The target is a type II toxin-antitoxin system HicB family antitoxin from Oscillospiraceae.

Target sequence: MKQAYPIILTPSENGYVVYVPDLDINTEGKDLADAIDMAADAIGLWGISARDLGREIPAPSAALPVCAPPQTAAYAMVDFDTYHGDPV

Starting nanobody, numbered sequentially: QVQLVESGGGLVQAGGSLRLSCAASGRTYLTGTMGWFRQAPGKERESVAAIFRRGGFTHYADSVKGRFTISRDNSKNTVYLQMNSLKPEDTAVYYCAAELFFKGRGPEDFDYWGQGTQVTVSS

All structures and binding effects described here are computed predictions rather than experimental measurements.

## Variant 1

The nanobody edits are R53→Y + R105→N. R53, in CDR2, forms a salt bridge with target D41 and hydrogen-bonds to the G85 and D86 backbone; R105, in CDR3, pairs with target D24. The combination is predicted to be strongly deleterious. No reliable pose emerges, plausibly because both charge pairs disappear.

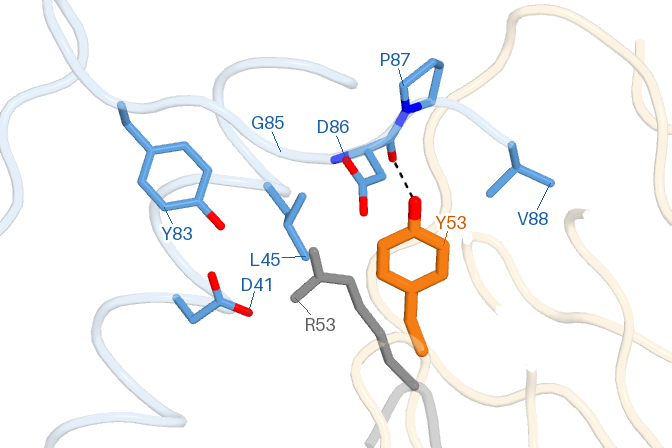
R53→Y near target D41, L45 and G85, with the old side chain gray, the new orange and target residues blue. Only one of the repeated predictions is pictured each time, with dashes for its possible hydrogen bonds; the text follows the consensus of the predictions, so the two can differ.

## Variant 2

In T31→I + F52→Y + F57→I + R105→Y, only T31 starts without a steady partner. F52 rests on target E28, F57 covers E28 through K30, and R105 pairs with D24. This is predicted to be deleterious, and an uncertain pose leaves the cause open.

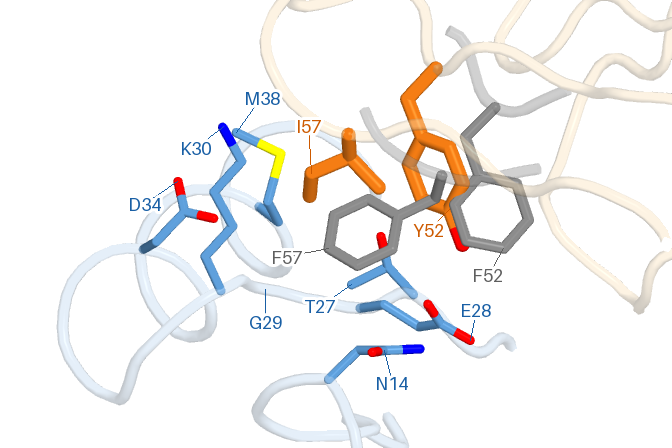
F57→I + F52→Y beside target E28, G29 and K30.

## Variant 3

Next comes F52→N + R54→K + F57→I + F102→Y. F52 and F57 lie around target E28, R54 against M38 and V88, and F102 among I25, A42 and L45, its backbone bonded to N26.

The set is predicted to be beneficial and becomes the parent. The pose shifts: Y102 keeps the backbone bond but lies along target V17 and N26 through E28, while binder F101 takes over the hydrophobic patch. N52 hydrogen-bonds to the target's E28 backbone, K54 adds a salt bridge with D34, and I57 preserves the old contacts. Better polar pairing may help, though no edit is isolated.

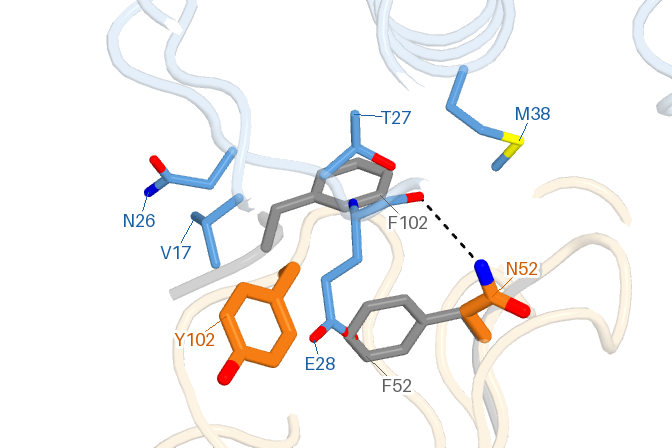
F102→Y + F52→N near target V17, N26 and E28, with the old binder laid onto the new pose.

## Variant 4

L100→I + Y102→P alters CDR3, where L100 touches target L45 and Y102 bonds to the N26 backbone. The prediction is strongly deleterious, with no dependable pose. Proline lacks an amide hydrogen and restricts the backbone, which may disrupt that pairing.

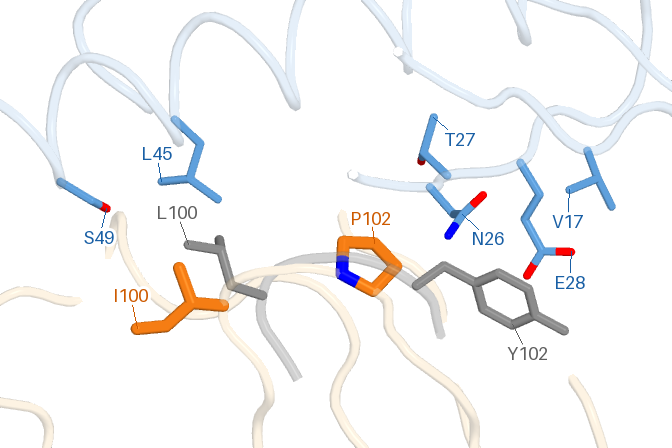
Y102→P + L100→I near target N26, T27 and L45.

## Variant 5

F101→R + Y102→S replaces the ring nestled among target I25, A42, L45 and W46 and the ring covering N26 through E28. This pair is predicted to be strongly deleterious. The pose is unresolved, but a charge probably suits the hydrophobic patch poorly, and serine covers little surface.

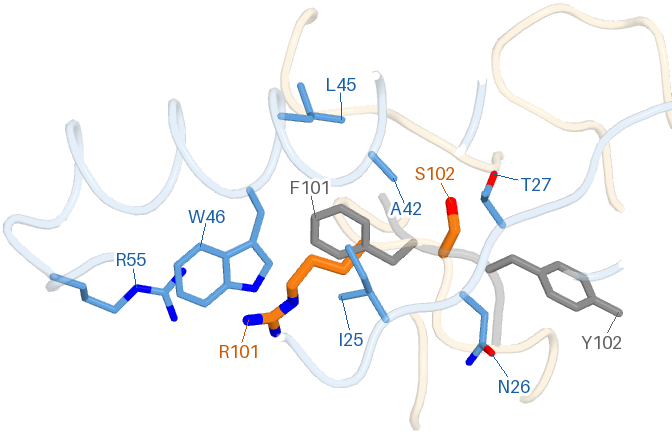
Y102→S + F101→R near target I25, N26, L45 and W46.

## Variant 6

R53→H + I57→N changes the partner of target D41 and the side chain covering E28 through K30. The result is predicted to be strongly deleterious, without a credible pose. Histidine, shorter and mostly uncharged, is probably a poor substitute in the salt bridge.

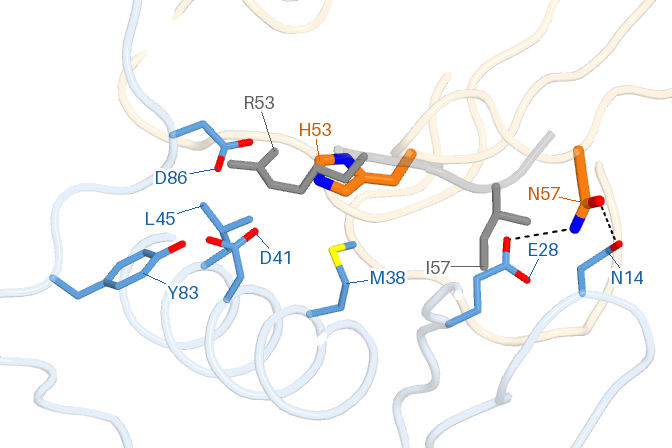
R53→H + I57→N near target D41, L45 and E28.

## Variant 7

G32→A + E99→Q edits CDR1 and CDR3 residues with no steady target contact. The pair is predicted to be beneficial and is carried forward. A32 only grazes target L45, and Q99 still has no partner. Contacts explain little here; alanine may steady its loop, or losing a negative charge may suit this acidic target.

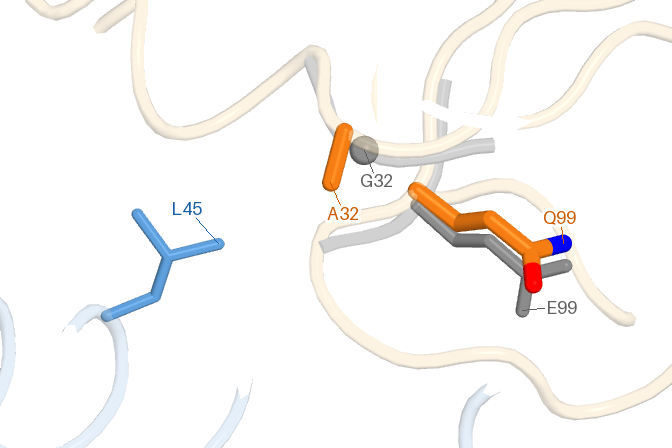
G32→A + E99→Q near target L45.

## Variant 8

With Y29→A + I57→V, both side chains shrink. Y29, in CDR1, lies on target I48, S49 and D52 and hydrogen-bonds to D52; I57 covers E28 through K30. The change is predicted to be deleterious. V57 retains those contacts while A29 has none, making the missing tyrosine the likelier cause.

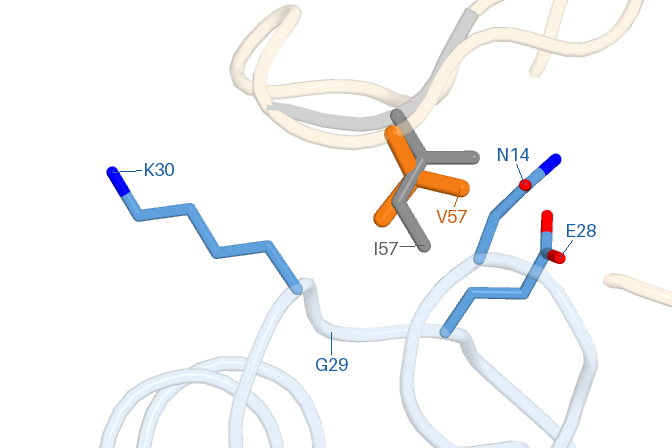
I57→V beside target E28, G29 and K30.

## Variant 9

Here the edits are Y29→H + R53→M + G56→V + T58→H. Y29 and R53 engage target D52 and D41 respectively, while G56 and T58 brush K30 and N14. Together they are predicted to be strongly deleterious. No trustworthy pose results, though methionine's inability to form a salt bridge is one suspect.

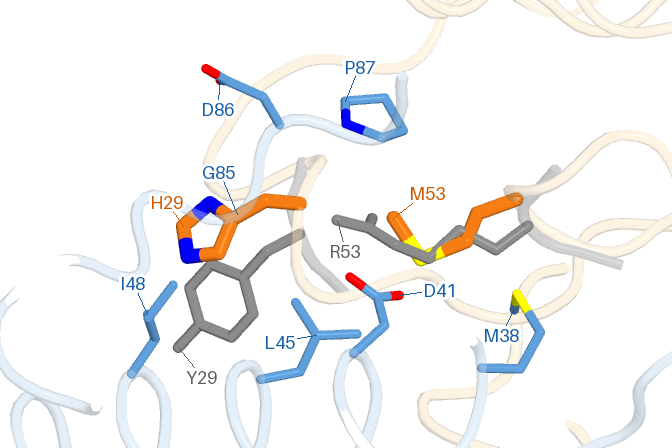
R53→M + Y29→H near target D41, L45 and I48, with the variant laid onto the parent's pose.

## Variant 10

R53→T + L100→M changes two neighbors of target L45; R53 also bonds to D41, Y83 and the G85 backbone. The outcome is predicted to be strongly deleterious. M100 still reaches target L45, but T53 merely brushes M38, and the shifted pose pulls binder Y29 off target I48 and D52. Arginine's network probably helps position the whole nanobody.

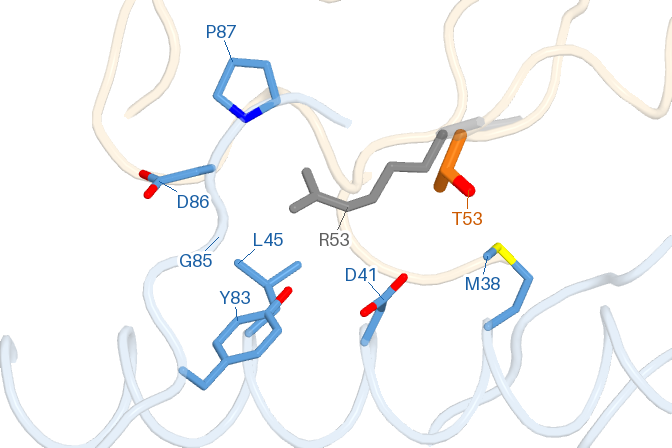
R53→T near target M38, D41 and Y83.

## Variant 11

In A32→G + N52→G + I57→P + Y102→F, A32 starts lightly against target L45 and N52 against E28 and M38. I57 covers target E28 through K30, and Y102 lies along N26. The set is predicted to be strongly deleterious. F102 keeps tyrosine's contacts, but neither glycine has a steady partner and P57 loses target K30. Altered loop shape or flexibility may be responsible.

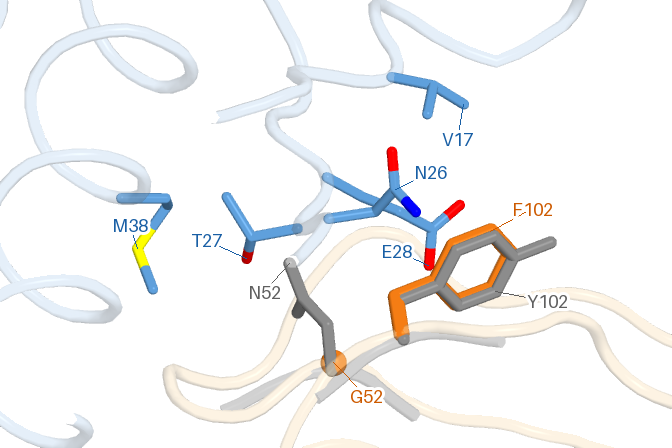
Y102→F + N52→G near target N26, E28 and M38.

## Variant 12

R53→W + Y102→F replaces the arginine paired with target D41 and removes the hydroxyl from the ring along N26. This is predicted to be strongly deleterious. F102 again retains its contacts, whereas W53 moves to target M38 and V88. Hydrophobic bulk apparently cannot replace arginine's polar bonds.

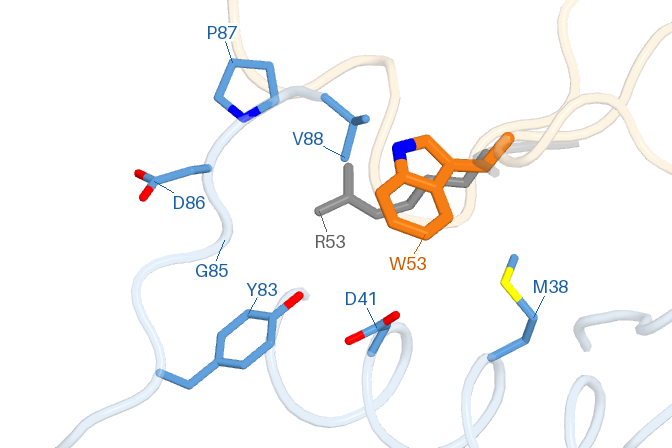
R53→W near target M38, D41 and V88.

## Variant 13

Y29→S + N52→E changes the ring on target I48, S49 and D52 and the amide beside E28. A strongly deleterious effect is predicted, with no settled pose. Serine probably loses the packing, and glutamate may be repelled by nearby target acids.

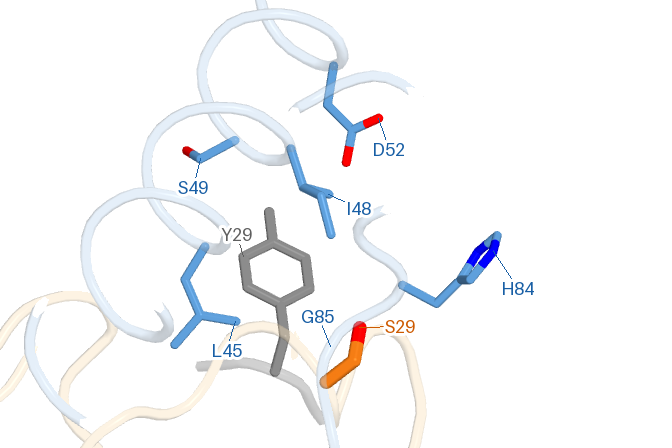
Y29→S near target I48, S49 and D52.

## Variant 14

The edits are R27→F + Y29→D + N52→D + G56→N. R27 forms a salt bridge with target D52, which Y29 also binds; binder N52 and G56 skim target E28 and K30 respectively. The combination is predicted to be strongly deleterious. F27 loses contact, D29 moves to target G85 and D86, and the binder's new D52 sits near the like-charged target D34. N56 touches target K30 and hydrogen-bonds to D34, but lost contacts and repulsion probably dominate.

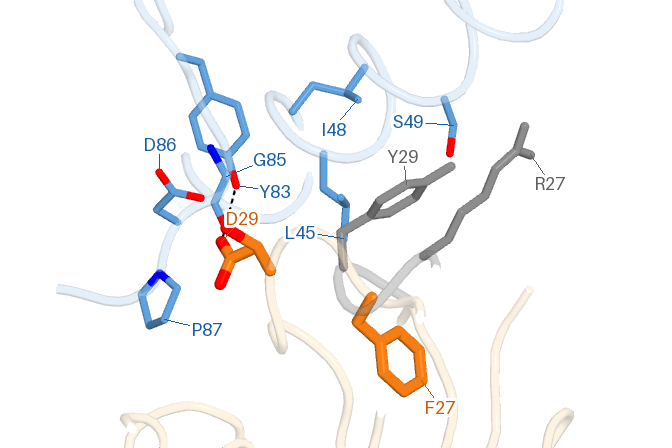
Y29→D + R27→F near target I48, G85 and D86.

## Variant 15

K54→N + G56→E + I57→H + Y102→T alters the salt bridge to target D34, two residues beside K30, and the ring along N26. It is predicted to be strongly deleterious. Without a reliable pose, one can only suspect that CDR2 becomes too negative near target D34, or that threonine covers too little.

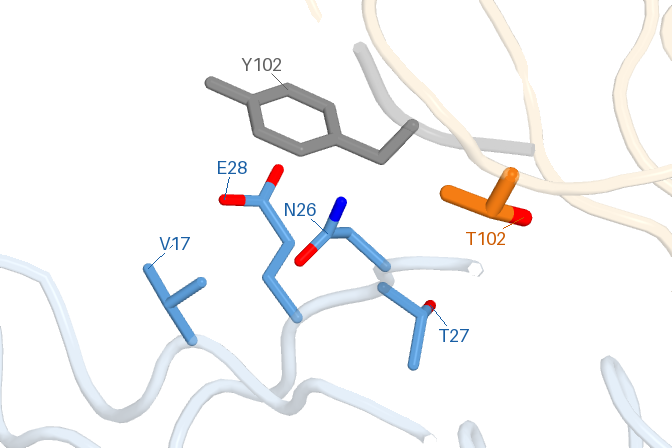
Y102→T beside target V17 and N26 through E28.

## Variant 16

Y29→S + I57→S + F101→L + Y102→F changes the residues covering target I48, K30, W46 and N26, respectively. The prediction is strongly deleterious, and the pose is indeterminate. Shrinking several side chains together probably sacrifices too much packing.

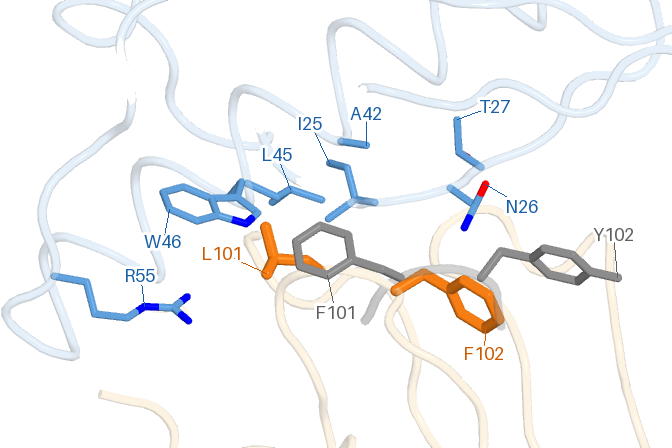
F101→L + Y102→F near target I25, N26, L45 and W46.

## Variant 17

Y29→S + L100→I edits two residues facing one target helix, Y29 at I48, S49 and D52, and L100 at L45. This is predicted to be strongly deleterious. S29 only skims target L45 and I100 has no steady contact, suggesting that neither reaches far enough.

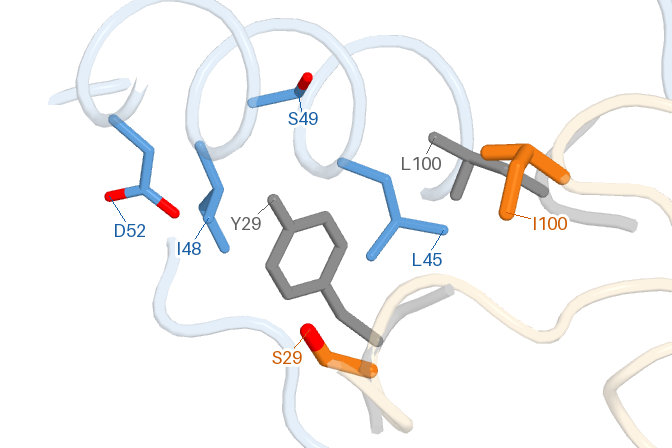
Y29→S + L100→I near target L45, I48 and D52.

## Variant 18

In T33→V + G56→S, T33 has no steady partner and G56 lightly touches target K30. The pair is predicted to be beneficial and becomes the parent. V33 stays off the target, while S56 rests against K30 and hydrogen-bonds to D34. That bond is a plausible reason, although valine could contribute indirectly.

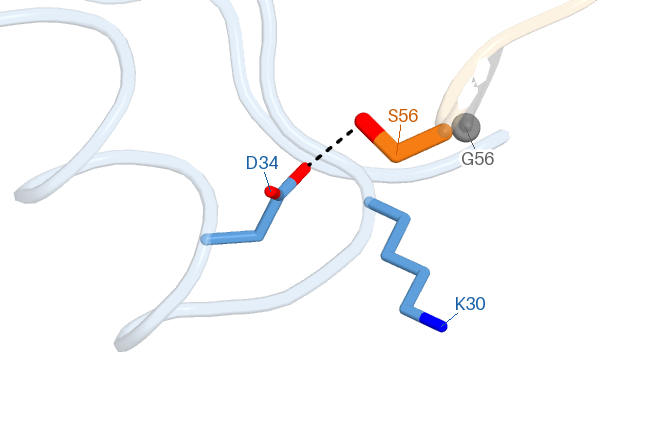
G56→S beside target K30 and D34.

## Variant 19

Y29→H + R53→Y replaces the tyrosine bonded to target D52 and the arginine bonded to D41, Y83 and G85. The pair is predicted to be strongly deleterious, with no convincing pose. As with the earlier R53 edits, losing the salt bridge is a likely contributor.

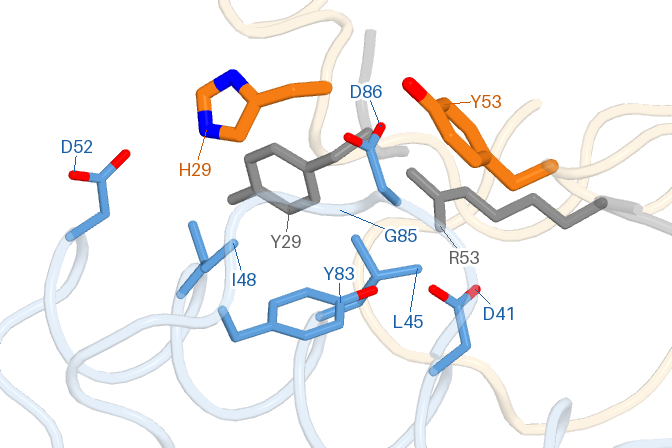
R53→Y + Y29→H near target D41, I48 and D52.

## What the target favors

The best design is variant 18, which carries G32→A + T33→V + F52→N + R54→K + G56→S + F57→I + E99→Q + F102→Y. It is predicted to be a large improvement on the start, with a confidently modelled interface.

Final sequence: QVQLVESGGGLVQAGGSLRLSCAASGRTYLTAVMGWFRQAPGKERESVAAINRKGSITHYADSVKGRFTISRDNSKNTVYLQMNSLKPEDTAVYYCAAQLFYKGRGPEDFDYWGQGTQVTVSS

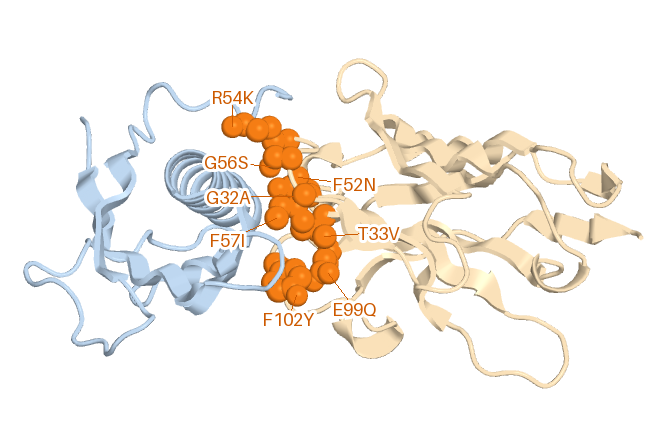
The final complex, with the target pale blue, the binder pale orange and side chains that differ from the start as orange spheres.

The predictions favor positive charges facing the target's acids: binder R53 at D41, K54 at D34 and D37, R27 at D52, and R105 at E28. The case for R53 is strongest, since every variant replacing it fares much worse, although always alongside other edits.

They also favor aromatic rings in the right places: binder Y29 on target I48, S49 and D52, F101 among I25, A42, L45 and W46, and Y102 along N26 through E28, with its backbone free to pair with N26. Around these, binder L100 covers target L45 and I57 covers E28 through K30, while the small polar N52 and S56 hydrogen-bond to the E28 backbone and D34, respectively.

The changes to avoid, on these predictions, are shrinking the aromatic residues, adding acidic side chains near target D34 and E28, and putting proline or extra glycine into the contact loops.